Student: The target is a thioesterase from Alphaproteobacteria: MDPVADDFDELGHVNNAVYLKWAQEIAVRHWSLIATPEMKAKWLWVVLRHEIDYRDPILPGDGVIARTWLGAAEGPRFDRFVDIRKPGAARAAASVKSTWVMIDAATRRPKRVGAEIFEAFGVSLSLSPSPGD

The starting nanobody, numbered sequentially along its chain, is: EVQLVESGGGLVQPGGSLRLSCVGSGRNLFLYDMGWYRQAPGQEPEFLARINPFDGIKYADSVKGRFTISRDLAKSTVYLQMDYLKPEDTAVYYCNAESILTRREAWGQGTQVTVSS

Here is the predicted structure of the unmutated complex.
């Protein structure tokens, strides 16, 4: 993904809030790749919490690579990790942990993450790999 | 809160195509179900298509196969691709956003589509 002009602040660095926008975009993209049309119509996700470490600034002309993987699930909650970095960088520009809540699209109520979700993402019902994998 | 601006309307010949765009204010479209409606003079508003933040899509039977809804999260934009247009598709087309959290709605001001030769 590449930053656009509105992504930069007054100092010419990527605005800190933009990292969260990118983390949400890659999460939706991951879901879109693995979910069936039926699952996409049935399930929505709402962010309960983002935790982000800002490590290095991203500047105009920098490329950006984002990688994502899943963490633990508990009831309707599912943790997700995102690593955001410049191509070839040894260290992340930002590291994000997000707690997502699954809700039923028809009722708008939280719903326990079940086996169909774990199977779609290719994860077991046990804990998923830690960040950085 | 969110403000919507439609564009892409105009005059087109029968059988032609148009792509409507709906740009939201900033980066907030992630939390909204986005939809397209139309209203011809003297008619009730008609639902056309809806896309949720997680790419769940529904169409009205009247437009299935001819209209395609899509979105670009990075650009905060929702599109309606309209193919094989007919004179009866002539209407003002409205973009709608409904918050998945609060159910509050926002409407655009509309864009005119006229199908005529």
């Amino acid at each position: 993904m590449d930053p656009v002009a509105d992504d930069f602040d007054e100092l010419g660095h990527v605005n800190n809030a933009v990292y969260l926008k990118w983390a949400q975009e890659i999460a939706v993209r991951h879901w879109s790749l693995i979910a069936t049309p039926e699952m996409k119509a049935k399930w929505l996700w709402v962010v309960l919490r983002h935790e982000i470490d800002y490590r290095d600034p991203i500047l105009p002309g920098d490329g950006v690579i984002a990688r994502t993987w899943l963490g633990a699930a508990e009831g309707p909650r599912f943790d997700r990790f995102v690593d955001i970095r410049k191509p070839g960088a040894a260290r992340a520009a930002a590291s994000v942990k997000s707690t997502w809540v699954m809700i039923d699209a028809a009722t708008r109520r939280p719903k326990r993450v079940g086996a169909e979700i774990f199977e779609a993402f290719g994860v077991s019902l046990s804990l998923s790999p830690s960040p950085g994998d | 809160e969110v403000q919507l601006v439609e564009s892409g309307g105009g005059l087109v010949q029968p059988g032609g195509s148009l792509r409507l765009s709906c740009v939201g204010s900033g980066r907030n479209l992630f939390l909204y179900d986005m939809g397209w409606y139309r209203q011809a003079p003297g008619q009730e508003p008609e639902f056309l298509a809806r896309i949720n933040p997680f790419d769940g899509i529904k169409y009205a039977d009247s437009v299935k196969g001819r209209f395609t809804i899509s979105r670009d999260l990075a650009k905060s934009t929702v599109y309606l691709q309209m193919d094989y247009l007919k004179p009866e598709d002539t209407a003002v087309y409205y973009c709608n956003a409904e918050s998945i959290l609060t159910r509050r709605e926002a409407w655009g001001q509309g864009t005119q589509v006229t199908v005529s030769s």

Tutor: All structures and binding effects here are computed rather than measured.

Student: What does G56W, in the binder's CDR2, do?

Tutor: It is predicted to be very harmful. G56 only grazes the target's helical residues K40 and A41, and with tryptophan there, no reliable binding pose emerges. The large ring may not fit so close to the helix.

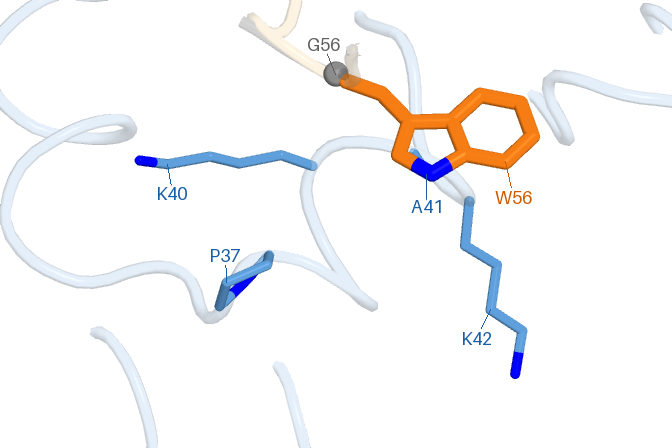
G56W laid onto the earlier design's pose near target K40 and A41, with the old side chain gray, the new one orange and target residues blue. Only one of the repeated predictions is pictured each time, with dashes for its possible hydrogen bonds; the description keeps to bonds found in a majority of the models.

Student: And the smaller mutation G56A?

Tutor: This too is predicted to be very harmful, again without a dependable pose. Even one methyl group restricts the backbone shapes open to glycine, which may matter in this pose, but the slight contacts of G56 don't settle the cause.

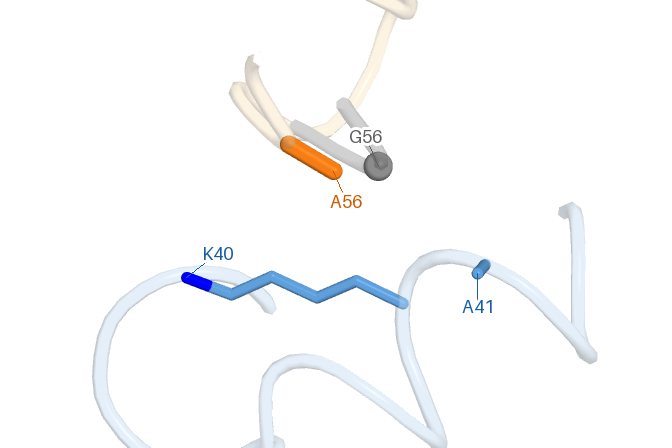
G56A beside target K40 and A41.

Student: What about G56A together with E98W in CDR3?

Tutor: The pair is predicted to be very helpful and becomes the baseline. E98 formed a salt bridge with the target's R108, whereas W98 lies against its L44, V46, I103 and R108, and A56 now rests on its K40. The pose shifts: binder F30 moves from the target's Q24 and W100 to E25, and binder N52 loses a hydrogen bond to the K40 backbone.

Since G56A alone fared badly, W98 probably makes the difference by covering hydrophobic strand residues that glutamate suits poorly. No variant carries E98W alone, so whether A56 contributes is unknown.

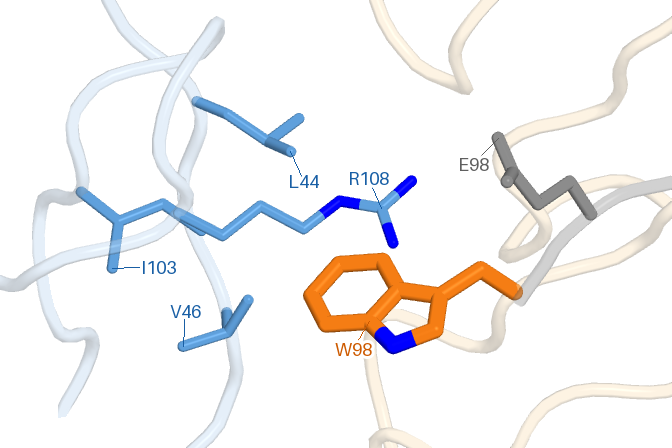
E98W with target L44, V46, I103 and R108.

Student: How does F54L, in CDR2, compare with that baseline?

Tutor: The mutation is predicted to be very harmful. F54 sits between the target's helix residues V28 and W31 and its strand residues L44 and W45. Leucine yields no trustworthy pose, suggesting that a smaller hydrophobic group cannot replace the ring.

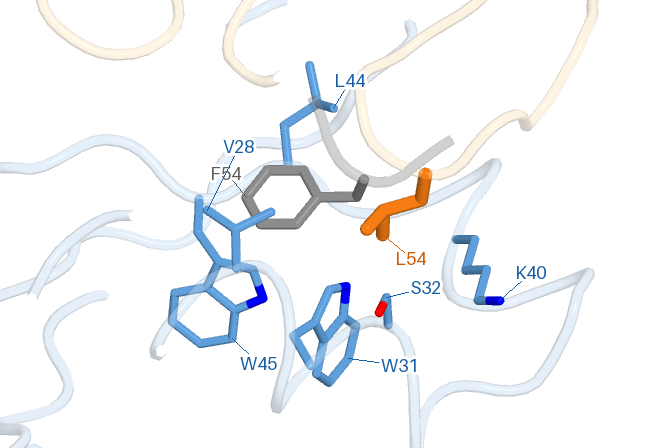
F54L among target V28, W31, L44 and W45.

Student: And a polar side chain there, F54Q?

Tutor: Glutamine is also predicted to be very harmful, and the binder cannot be placed with confidence. A flexible amide is probably a poor substitute for a flat ring among these largely hydrophobic residues.

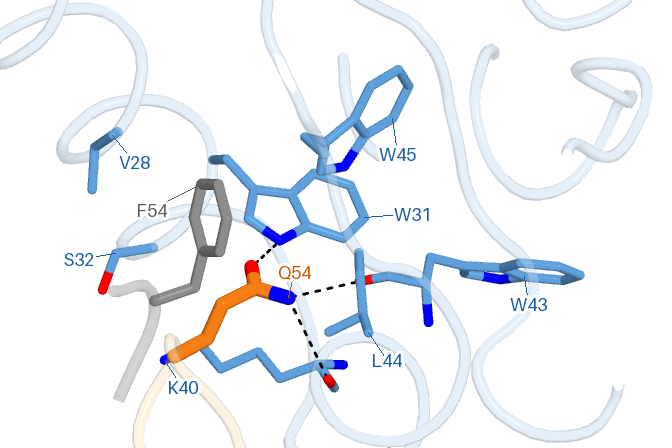
F54Q among target V28, W31, L44 and W45.

Student: What does F54M do?

Tutor: It is predicted to be very harmful as well, though it does give a pose. M54 keeps the target's V28 and W31 and picks up S32 and K40, but lets go of L44 and W45. Binder I100 and L101 also stop packing against the strand's V46 and V47. I infer that the ring helps hold helix and strand together against the binder.

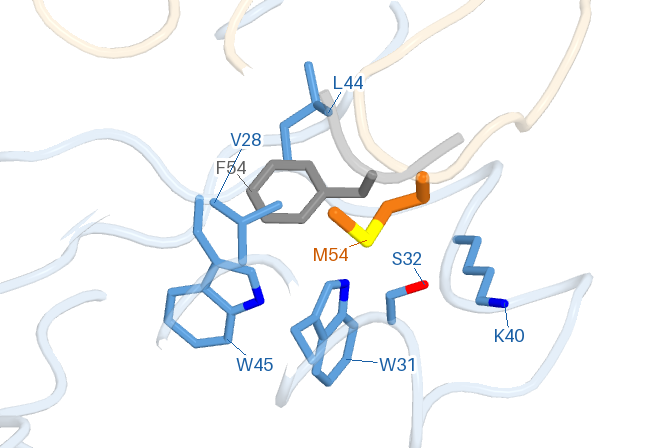
F54M with target V28, W31, S32, K40, L44 and W45.

Student: What happens with I100W in CDR3?

Tutor: That variant is predicted to be very harmful. Binder I100 rests on the target's V46 and makes a backbone-to-backbone hydrogen bond with V47. Tryptophan leaves no credible pose, perhaps because its bulk keeps the two backbones apart.

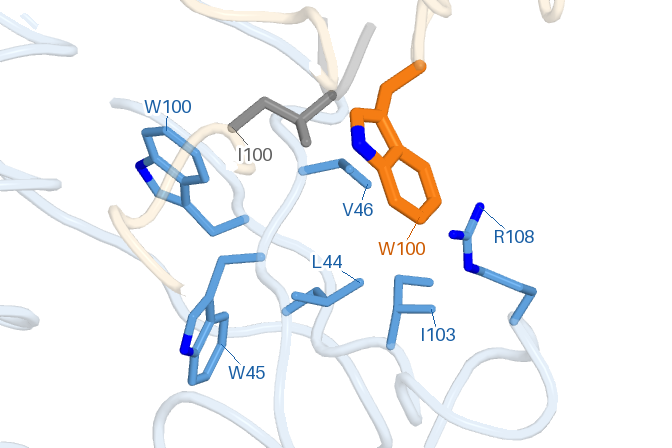
Binder I100W near target L44, W45, V46 and W100.

Student: And F54Y?

Tutor: Tyrosine is predicted to be very helpful, and it joins the baseline. Y54 keeps the ring's contacts with the target's V28, W31 and L44, adds K40, and hydrogen-bonds to the W45 backbone where phenylalanine only packed against that residue. Binder N52 regains its bond to the K40 backbone, while binder F30 and L31 reach R29 and V28. The likely advantage is a ring that still fills the site, with a hydroxyl to satisfy a polar backbone group.

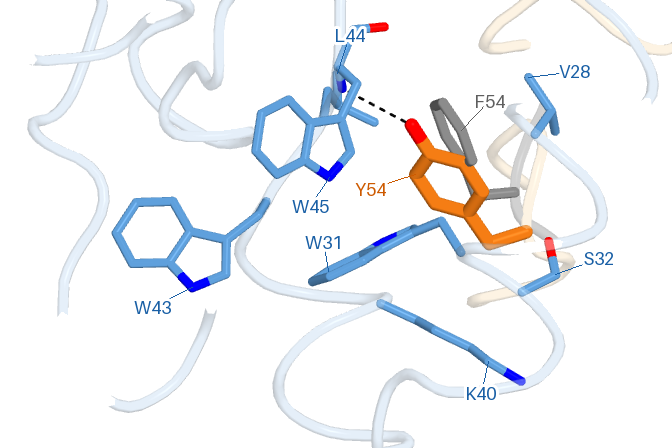
F54Y with target V28, W31, K40, L44 and W45.

Student: How does R103F, in CDR3, fare?

Tutor: It is predicted to be harmful, though less severely than the earlier setbacks. Arginine and phenylalanine both lie against the target's V46, and no other contact changes, so the contacts don't explain the loss.

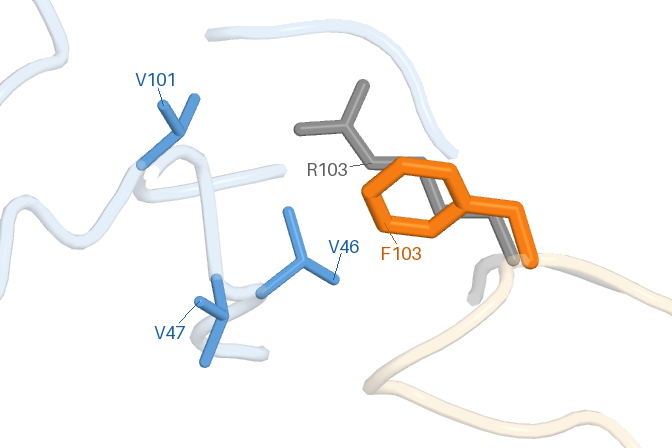
R103F near target V46, V47 and V101.

Student: What about I100L?

Tutor: This one is predicted to be harmless, with no clear gain, so the baseline keeps I100. Leucine preserves the V46 contact and the backbone bond to V47 and adds the target's W45, while binder F30, L31 and L101 each lose a helix contact and L31 gains another. The position seems to accept either aliphatic residue of this size.

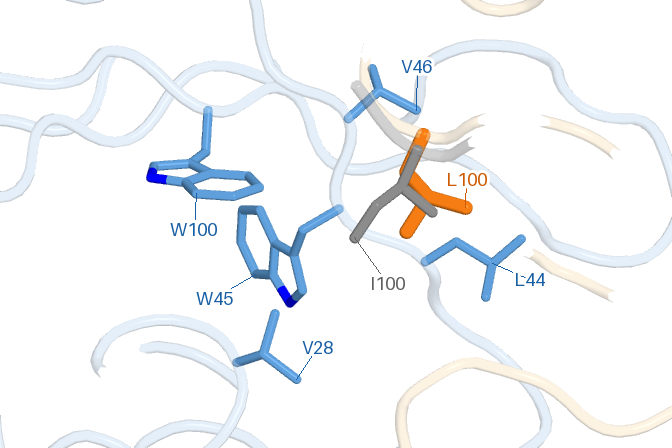
Binder I100L near target L44, W45, V46 and W100.

Student: And D33E, in CDR1?

Tutor: It is predicted to be neutral, and D33 stays. Both acids form a salt bridge with R108 in a target loop. Binder R50 no longer sits close to that like charge, but this brings no evident benefit.

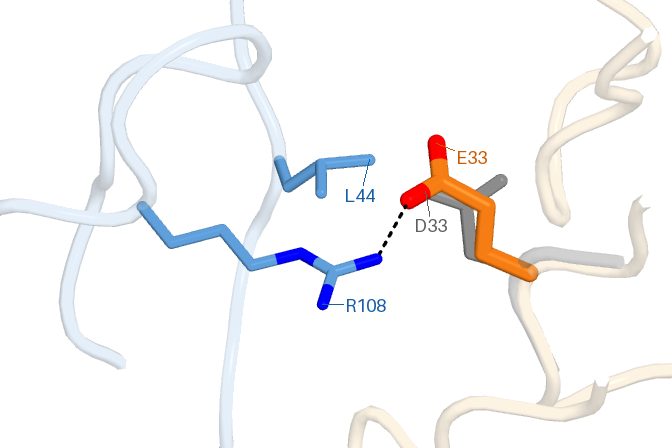
D33E with target L44 and R108.

Student: What does proline do there, in D33P?

Tutor: The change is predicted to be very harmful. The salt bridge to R108 disappears, P33 scarcely reaches the target's L44, and binder F30 and L31 slip off R29 and V28. Proline also constrains the backbone and lacks an amide hydrogen, so the damage may come from a distorted CDR1 rather than the missing charge.

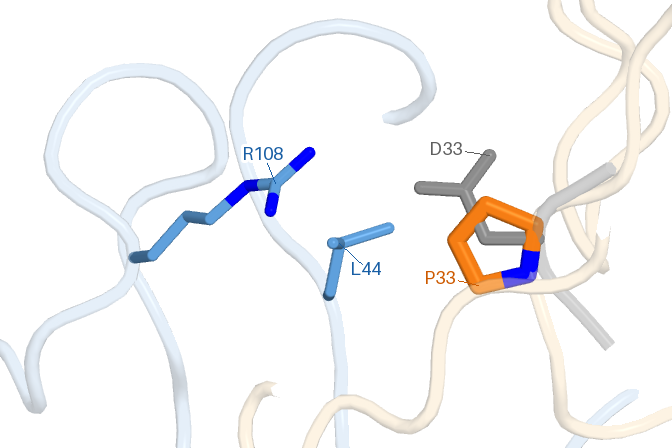
D33P with target L44 and R108.

Student: How about L101G in CDR3?

Tutor: Glycine is predicted to be very harmful here. L101 spans the target's Q24 on the helix and V47 on the strand, whereas G101 merely brushes V46. Binder F30 and L31 rearrange, and D33 loses its salt bridge. Removing the side chain probably takes away an anchor and loosens the loop.

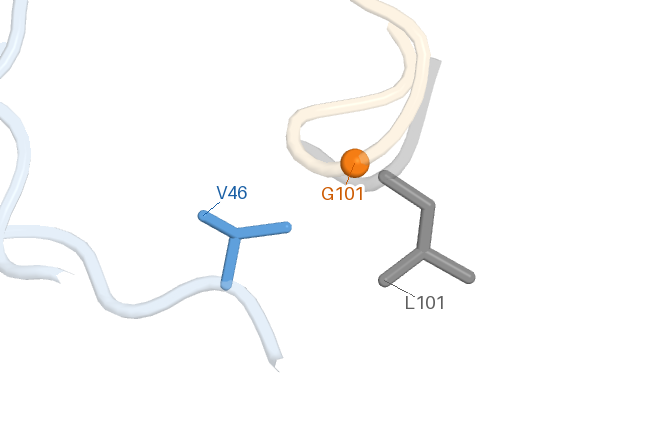
L101G near target V46, with the old binder laid onto the new pose.

Student: What if D33I and I100L are combined?

Tutor: Together they are predicted to be harmless but no improvement, so neither is kept. I33 trades the R108 salt bridge for contact with the target's L44. L100 touches L44 and V46 and retains the backbone bond to V47. Because I100L alone was also neutral, the salt bridge looks replaceable by hydrophobic contact, which points to proline itself as the trouble in D33P.

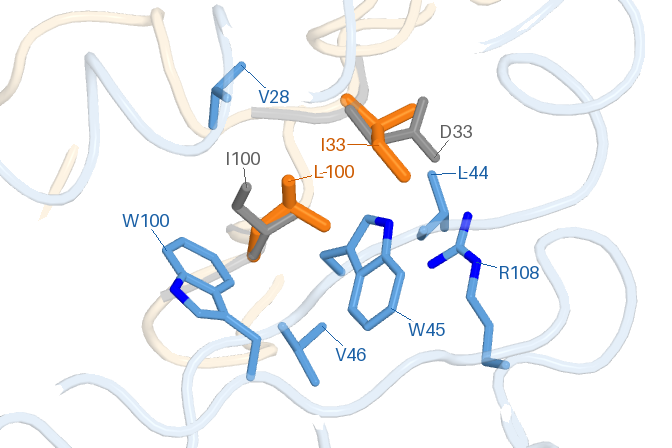
Binder D33I and I100L near target L44, W45, V46 and R108.

Student: And L101I?

Tutor: It is predicted to be helpful, by a plain rather than large margin, and enters the baseline. Isoleucine contacts the target's Q24 and V47 just as leucine did, and binder L31 adds a contact with Q24. Branching nearer the backbone may steady the loop beside the strand, though the contacts alone say little about why.

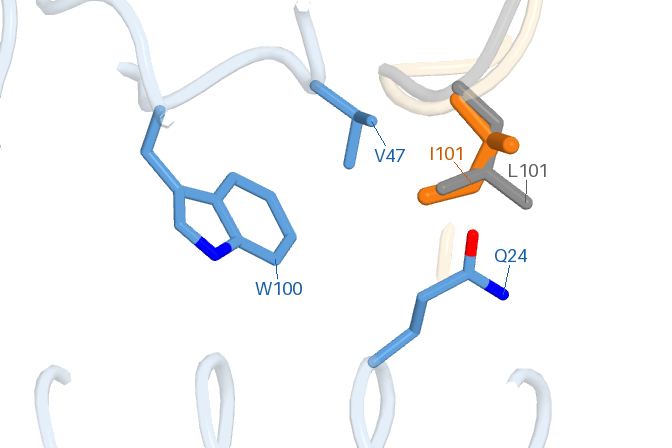
L101I with target Q24, V47 and W100.

Student: What do W98R and I101N do together?

Tutor: The combination is predicted to be very harmful, leaving the baseline unchanged. W98 covered the target's V46, I103 and R108, while R98 gives that up and puts a positive charge near R108. N101 exchanges packing on Q24 and V47 for a V46 contact and a hydrogen bond to the V47 backbone. Charge repulsion and lost hydrophobic cover are both plausible causes, but neither mutation can be blamed separately.

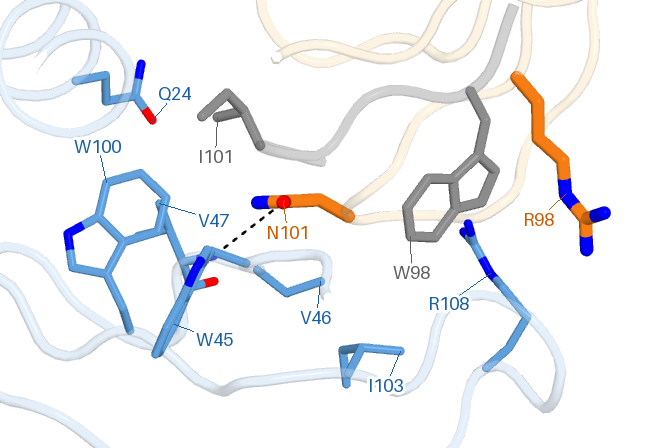
W98R and I101N with target Q24, V46, V47, I103 and R108.

Student: Which design comes out best overall?

Tutor: The one carrying F54Y, G56A, E98W and L101I. It is predicted to bind far better than the starting nanobody, with a confidently modelled interface: EVQLVESGGGLVQPGGSLRLSCVGSGRNLFLYDMGWYRQAPGQEPEFLARINPYDAIKYADSVKGRFTISRDLAKSTVYLQMDYLKPEDTAVYYCNAWSIITRREAWGQGTQVTVSS

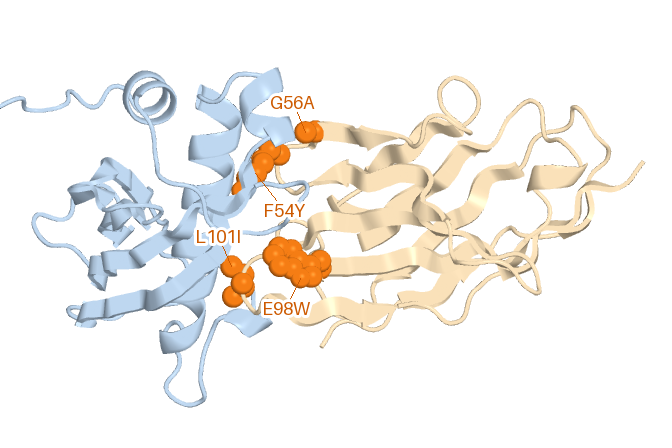
The whole final complex, with the target pale blue, the binder pale orange and side chains that differ from the start as orange spheres.

Student: So what does this target want from a binder?

Tutor: The predictions favor an aromatic ring at binder position 54, between the target's helix and strand, preferably tyrosine with its bond to the W45 backbone. In CDR3, they favor tryptophan at 98 over the target's V46, I103 and R108, adopted alongside alanine at 56. Position 100 suits isoleucine or leucine, with its backbone bonded to V47, and 101 does best with isoleucine against Q24 and V47. Binder F30 and L31 cover the helix, though neither was varied. Position 33 accepts either acid, or isoleucine when paired with L100.

They disfavor non-aromatic residues at 54, tryptophan at 56 or 100, alanine at 56 without W98, proline at 33, glycine at 101, phenylalanine in place of R103, and arginine at 98 combined with asparagine at 101.